# Designing a nanobody against transcription factor E

The target is the HTH TFE/IIEalpha-type domain of transcription factor E from Ignicoccus hospitalis.

Target sequence: PLEELLEFVRSVAGEDGVRVFKELMRYEDISEEQLTETLGMKPNDVRRALYKLERYGLVRNYKIRNENDGTYIYYWYVDRETLN

Starting nanobody, numbered sequentially along the chain: EVQLVESGGGLVQPGGSLRLSCAASGFNLSETQRIHWVRRAPGKGEELVARIRLYDGRTYYADSVKGRFTISADISKNTAYLQMNSLRVEDTAVYYCARSDGPVYPGYLSPDFVHWGQGTLVTVSS

Structure prediction before any mutation:
Amino acid sequence: PLEELLEFVRSVAGEDGVRVFKELMRYEDISEEQLTETLGMKPNDVRRALYKLERYGLVRNYKIRNENDGTYIYYWYVDRETLN
Amino acid sequence: EVQLVESGGGLVQPGGSLRLSCAASGFNLSETQRIHWVRRAPGKGEELVARIRLYDGRTYYADSVKGRFTISADISKNTAYLQMNSLRVEDTAVYYCARSDGPVYPGYLSPDFVHWGQGTLVTVSS
């Protein structure tokens, strides 16, 4: 159930982790930059929460190279396999 | 120049099958987040039919086509496909492939489509 899942999220990643995780659940995936903008959190706080969540297999990421300038965009998503 | 070219449409009887292709040029599917198939029937608006996240192959299908249609991509050929089985008269439409990069909301057509093809007509009729 969602309540038990969010309690676990809070225990491993704090209130910032709960905010980040709940927002991620709204999308198939979202970039770190867009996630930060939507939540209105400091970028470092979002990044820290994401890596705490990733440590426990709750979220995963992938990157896509921007063909115009060679930079990478990182996208994050909830790992639905681990939730069960 | 970025282009998406659909092909494989045609006239088919109910219960038949077609395979649509979406050939990409001017960009690589390996650097593309998602490809969608969208259709427009006469007098109707756009309907998201299917989409695929190219990183891991995760898919979404409209309820109207689940179990009958399969989206796929071949990165080495820079081409996406829509396999359409058990076709029905209500599947008659012009089918477009579209590229999008950005947030995707479950069950809704993304407003951030970057490029569209010209479409391929599928007619299902006796």

Nothing here is measured in an assay, and all structures and effects on binding are a model's predictions.

## CDR3 and the edge of CDR1

Introduced into the starting binder, G102P/P103G is a slight setback for predicted binding. In CDR3, Pro102 gains a contact with target Tyr75, but Gly103 only grazes target Tyr27, where the proline rested. Binder Val104 packs more widely yet loses its backbone hydrogen bond to target Glu28, which may offset the new contacts. The parent, meaning the best design so far, is unchanged.

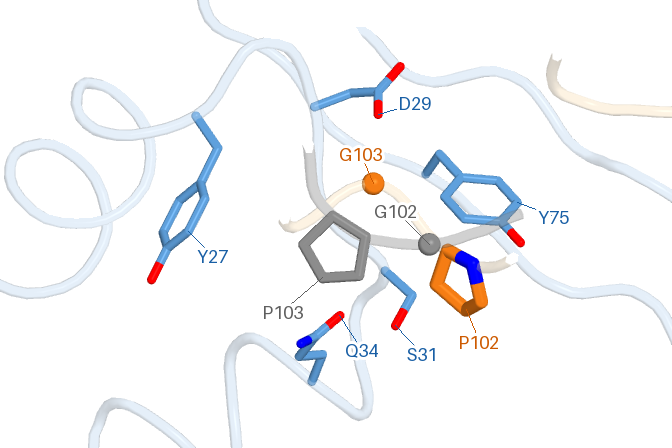
G102P/P103G near target Tyr27, Gln34 and Tyr75, with old side chains gray, new ones orange and target residues blue. Throughout, dashed lines are the polar contacts of just the one model drawn; the description keeps to bonds found in a majority of the models.

With E31Q/Y105I installed, the binder is expected to match the parent, which stays. In CDR1, Gln31 gives up the salt bridge to target Arg65 but also removes a negative charge beside target Glu67, so the effects may cancel. In CDR3, Ile105 lies against target Tyr27 as the tyrosine did.

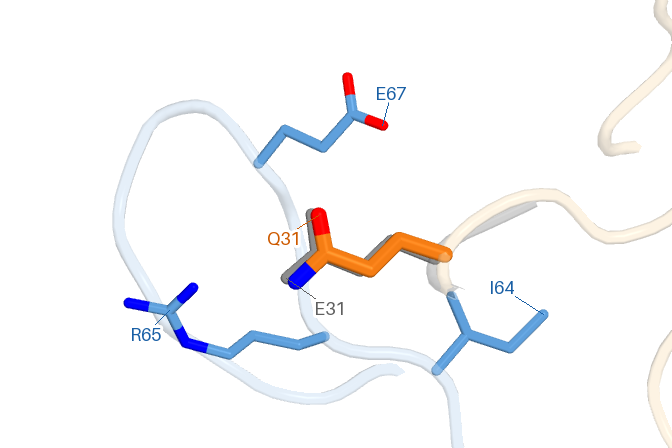
E31Q beside target Ile64, Arg65 and Glu67.

## CDR1 and the target's acidic loop

Q33Y, within CDR1, strongly disfavors modelled binding and is dropped. The parent's Gln33 hydrogen-bonds to target Asp29 and Tyr62 while resting against Ile64 and Tyr75. The mutant cannot be placed reliably, so its contacts are unknown, but a bulky ring may not fit where the slender amide does.

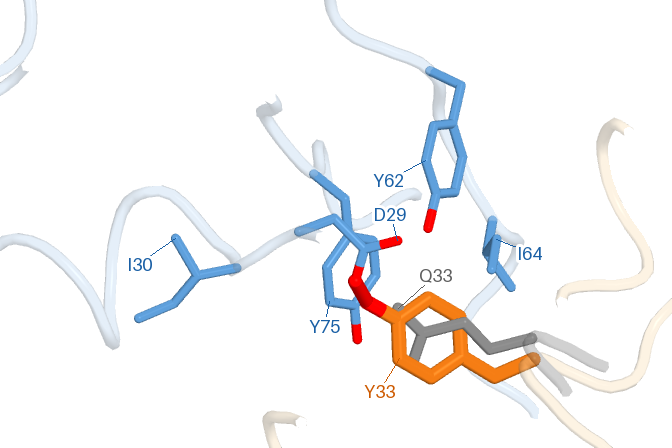
Q33Y among target Asp29, Tyr62, Ile64 and Tyr75.

R34M yields a binder predicted to grip the target less firmly than the parent. Binder Arg34 forms salt bridges with target Glu28 and Asp29, whereas methionine merely leans on Asp29. The binder's neighboring Gln33 also loses its hydrogen bonds. Arginine stays, its charge apparently suiting this acidic loop.

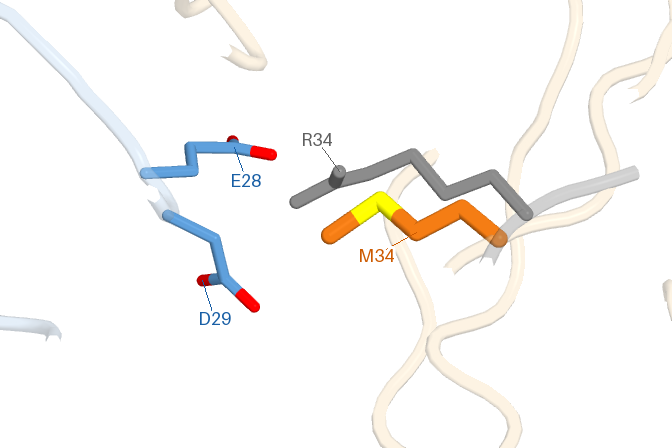
R34M opposite target Glu28 and Asp29.

The E31W/R34N mutant probably binds worse, according to the model, and is set aside. Trp31 keeps contact with target Arg65 and Glu67 but cannot form a salt bridge, and the short Asn34 hardly reaches target Asp29. Losing binder Arg34 is a plausible cause, given R34M, although the tryptophan may contribute.

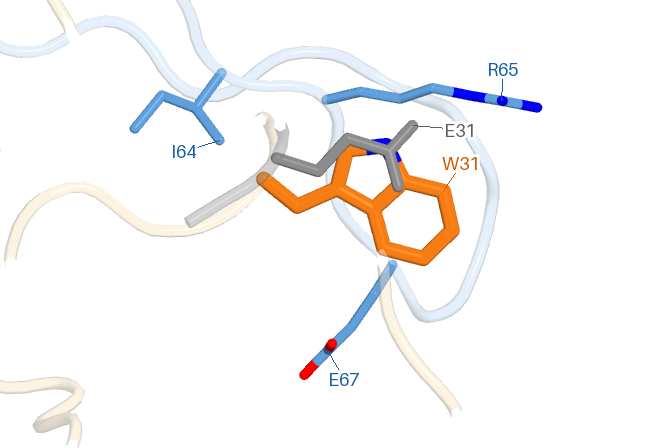
E31W alongside target Ile64, Arg65 and Glu67.

## CDR3 and the aromatic contact of CDR2

In this binder, Y105R/P106I is a predicted improvement, and the mutant becomes the parent. Pro106 only brushed target Arg26; Ile106 makes a backbone-to-backbone hydrogen bond with it and packs along target Arg26, Tyr27 and Glu28. Proline has no backbone NH to donate, so replacing it may let the chains pair. Binder Arg105 keeps the contact with target Tyr27, despite lying near the positive Arg26.

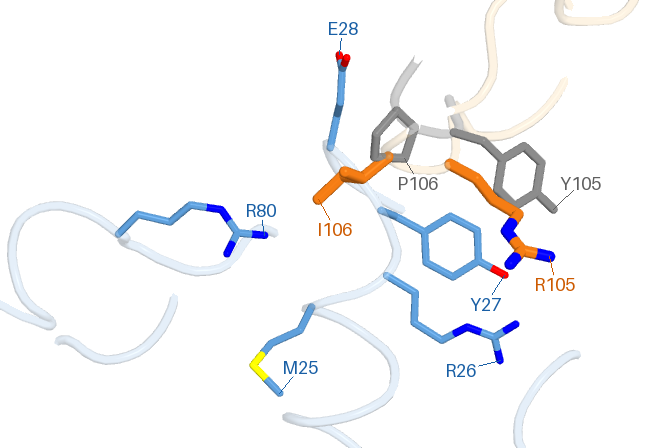
Y105R/P106I along target Arg26, Tyr27 and Glu28.

With Y55F/G102P installed, the binder is expected to prove inferior, so the parent stands. In CDR2, Phe55 stays against target Tyr62 and also reaches Tyr77. Pro102 makes no lasting contact, where glycine lightly touched target Gln34. These contacts do not explain the loss, though proline might restrict the shape of CDR3.

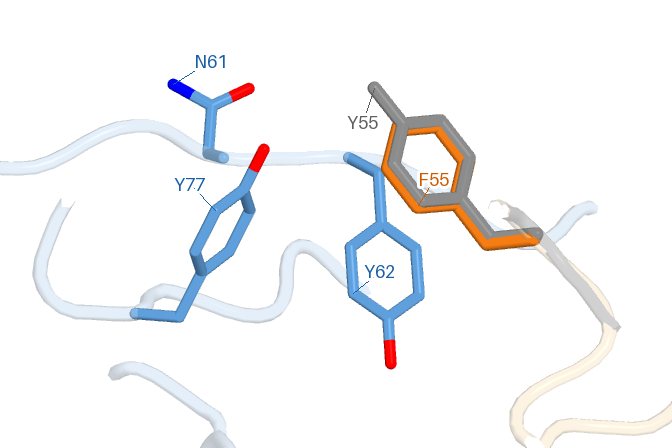
Y55F near target Asn61, Tyr62 and Tyr77.

Y55F/D101S favors computed binding, and both mutations are carried forward. Phe55 preserves the ring contact with target Tyr62. Ser101 just reaches target Gln34, where aspartate had no stable partner, and binder Glu31 gains a hydrogen bond to the backbone of target Glu67. Since this mutant and the previous one share Y55F, their difference lies in CDR3. Removing a negative charge near an acidic surface may help.

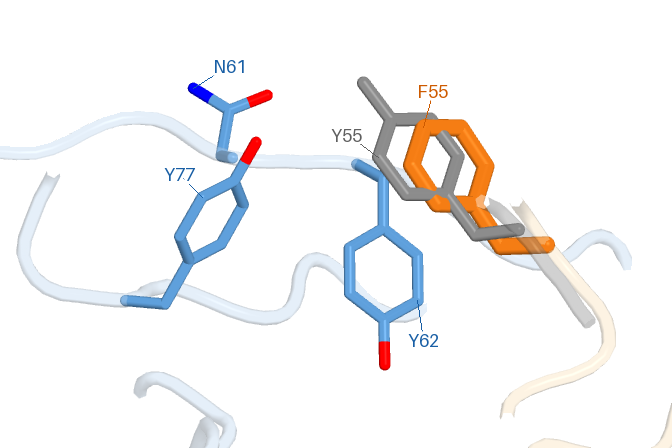
Y55F with target Asn61, Tyr62 and Tyr77.

T32L/F55W gives a binder modelled to hold the target about as firmly as the parent, and it is not adopted. Leu32, like threonine, scarcely meets target Ile64, and Trp55 sits against target Tyr62 as phenylalanine did. Neither larger side chain finds a new partner.

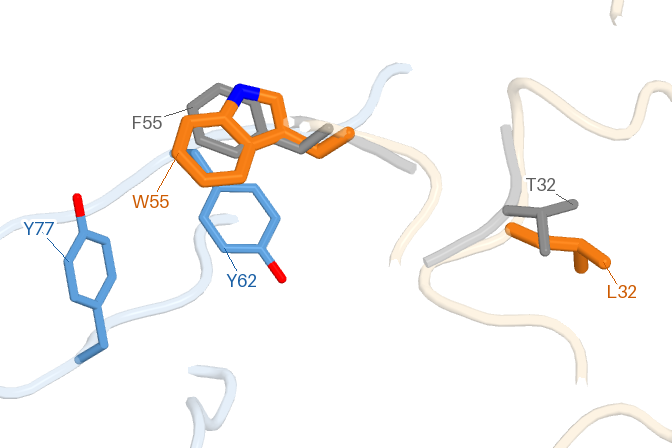
T32L/F55W, shown with target Tyr62 and Tyr77.

## The charged side chains of CDR1 and CDR2

The R53I/F55M mutant is predicted to bind worse and is discarded. Ile53 touches target Glu28 and Tyr62 but loses arginine's salt bridge to Asp29, while Met55 contacts target Tyr62 and Ile64. Binder Arg58 picks up a salt bridge to target Asp29, apparently without making up for the lost arginine, the lost ring, or both.

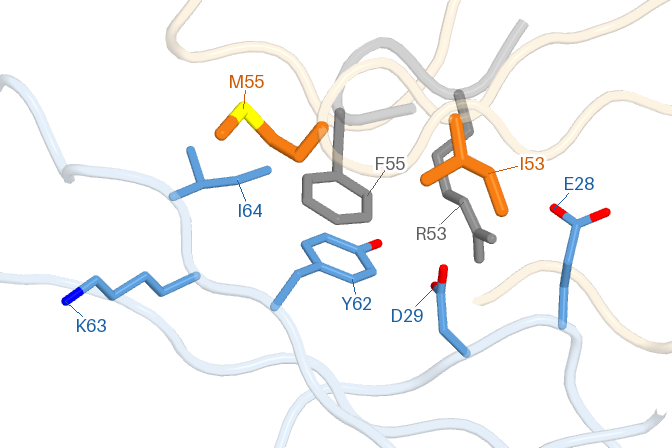
R53I/F55M among target Glu28, Asp29, Tyr62 and Ile64.

Introducing R34H/V104I is a setback for modelled binding, and the parent is kept. Ile104 reproduces valine's backbone hydrogen bond and packing with target Glu28. His34, shorter than arginine and mostly uncharged, replaces the salt bridges to target Glu28 and Asp29 with a hydrogen bond to Asp29. That makes binder position 34 the likelier source of the loss.

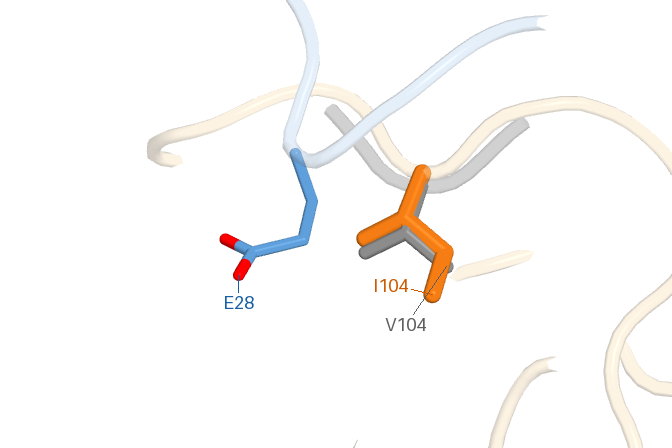
V104I next to target Glu28.

Carrying R34F/G102E, the binder is expected to be inferior, and neither mutation is retained. Phe34 lies against target Glu28 and Asp29 without balancing their charge, and Glu102 finds no steady partner. As in the other mutants lacking Arg34, binder Gln33 loses its hydrogen bond to target Tyr62, suggesting that the arginine also helps position its neighbor.

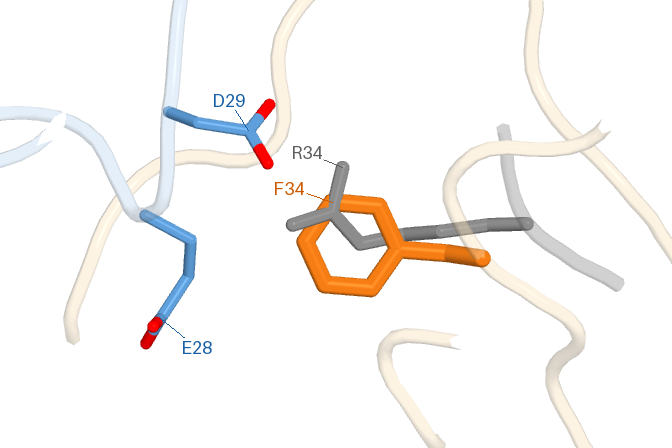
R34F facing target Glu28 and Asp29.

E31H/R53H disfavors predicted binding, leaving the parent in place. His31 loses glutamate's hydrogen bond to the backbone of target Glu67. His53 hydrogen-bonds to target Glu28 and Asp29 but lacks the salt bridge to Asp29, and binder Arg34 loses its own bridge to target Glu28. Hydrogen bonds seem a poor substitute for charge pairing here, although the mutations are not tested separately.

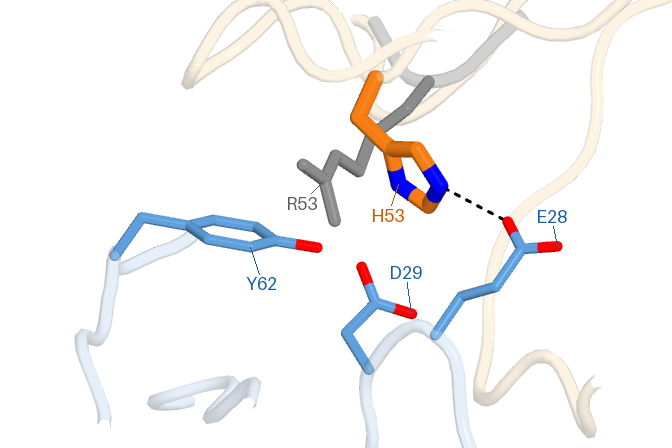
R53H near target Glu28, Asp29 and Tyr62.

## The CDR3 backbone and the interface rim

E31D/P103G yields a binder computed to grip the target more firmly, and it becomes the parent. Asp31 trades the hydrogen bond to target Glu67 for a salt bridge with Arg65. Gly103 gives up proline's packing, but its backbone hydrogen-bonds to target Gln34. Binder Val104 adds a backbone hydrogen bond with target Asp29, and binder Arg99 pairs with target Glu67. Glycine may let CDR3 settle against the target, but any benefit seems to depend on context, since P103G fared slightly worse alongside G102P in the starting design.

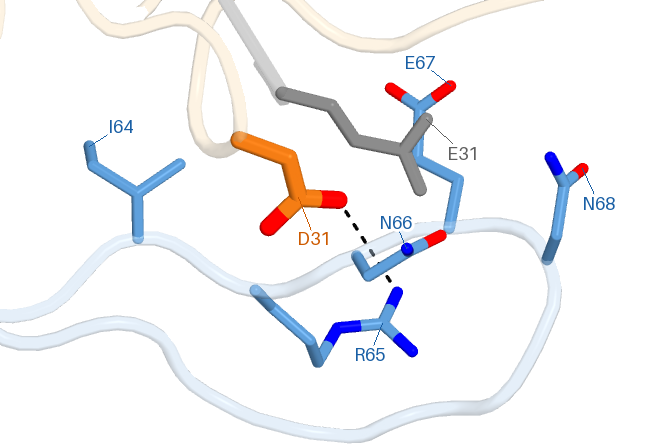
E31D beside target Arg65, Asn66 and Glu67.

The I106V mutant probably binds about equally, by the model's estimate, so isoleucine stays. Val106 keeps the backbone hydrogen bond to target Arg26 and the packing from Arg26 through Glu28. Isoleucine's extra carbon appears to add little.

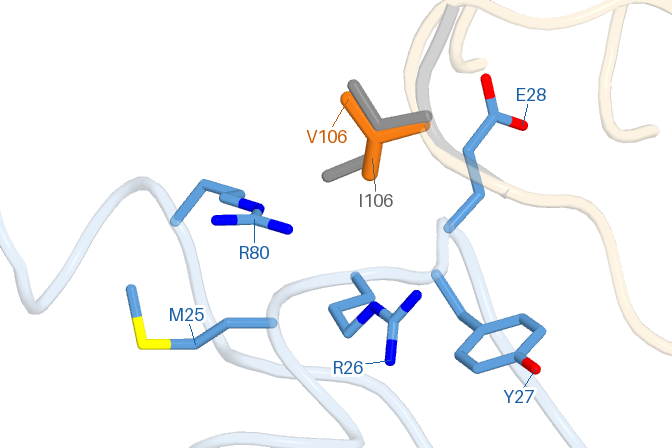
I106V along target Arg26, Tyr27 and Glu28.

Introduced into the parent, R58Y improves predicted binding and is kept. In CDR2, Arg58 only skimmed target Arg80, whereas Tyr58 rests against target Glu28. The gain may come from this packing and from removing a positive charge near another. It comes even though binder Asp31 loses its salt bridge to target Arg65 and binder Gln33 its hydrogen bond to target Asp29.

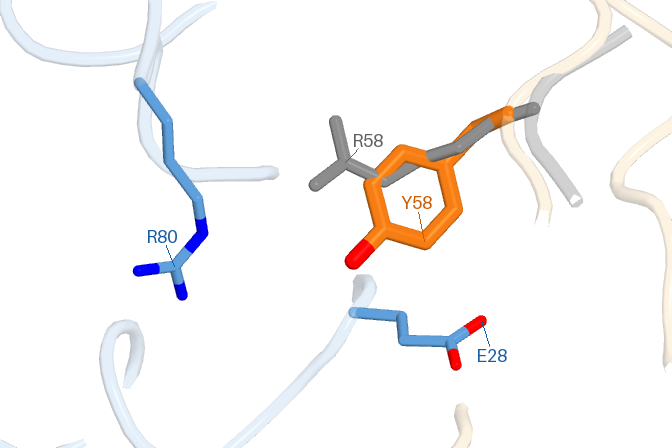
R58Y with target Glu28 and Arg80.

## The interface as a whole

The best design overall is E31D/Y55F/R58Y/D101S/P103G/Y105R/P106I. It is predicted to bind far better than the starting nanobody, with moderate confidence in the modelled interface.

Final sequence: EVQLVESGGGLVQPGGSLRLSCAASGFNLSDTQRIHWVRRAPGKGEELVARIRLFDGYTYYADSVKGRFTISADISKNTAYLQMNSLRVEDTAVYYCARSSGGVRIGYLSPDFVHWGQGTLVTVSS

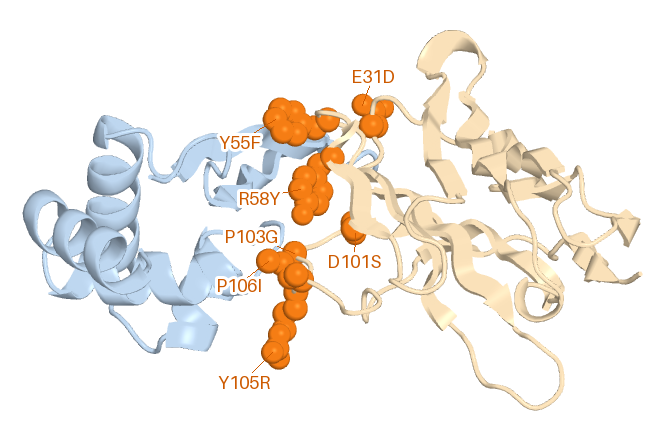
The final complex, with the target pale blue, the binder pale orange and side chains that differ from the start as orange spheres.

The predictions favor long, positive side chains around target Glu28 and Asp29, supplied by binder Arg34, Arg51 and Arg53. The evidence is strongest for Arg34, since Arg53 changes only alongside other mutations and Arg51 is never varied. Nearby, they favor a slim, polar Gln33 and an aromatic residue at binder position 55, both contacting target Tyr62, with binder Tyr58 against target Glu28.

In CDR3, the favored contacts run largely through the backbone: Gly103 to target Gln34, Val104 to target Glu28 and Asp29, and isoleucine or valine at 106 to target Arg26. Binder Arg105 adds packing against target Tyr27, and binder Arg99 a salt bridge to target Glu67.

The predictions argue against replacing the binder's Arg34 or Arg53 with neutral residues, and strongly against tyrosine at position 33. Binder Gly102 also seems best left alone, as every mutant with proline or glutamate there fares worse, although each carries a second mutation.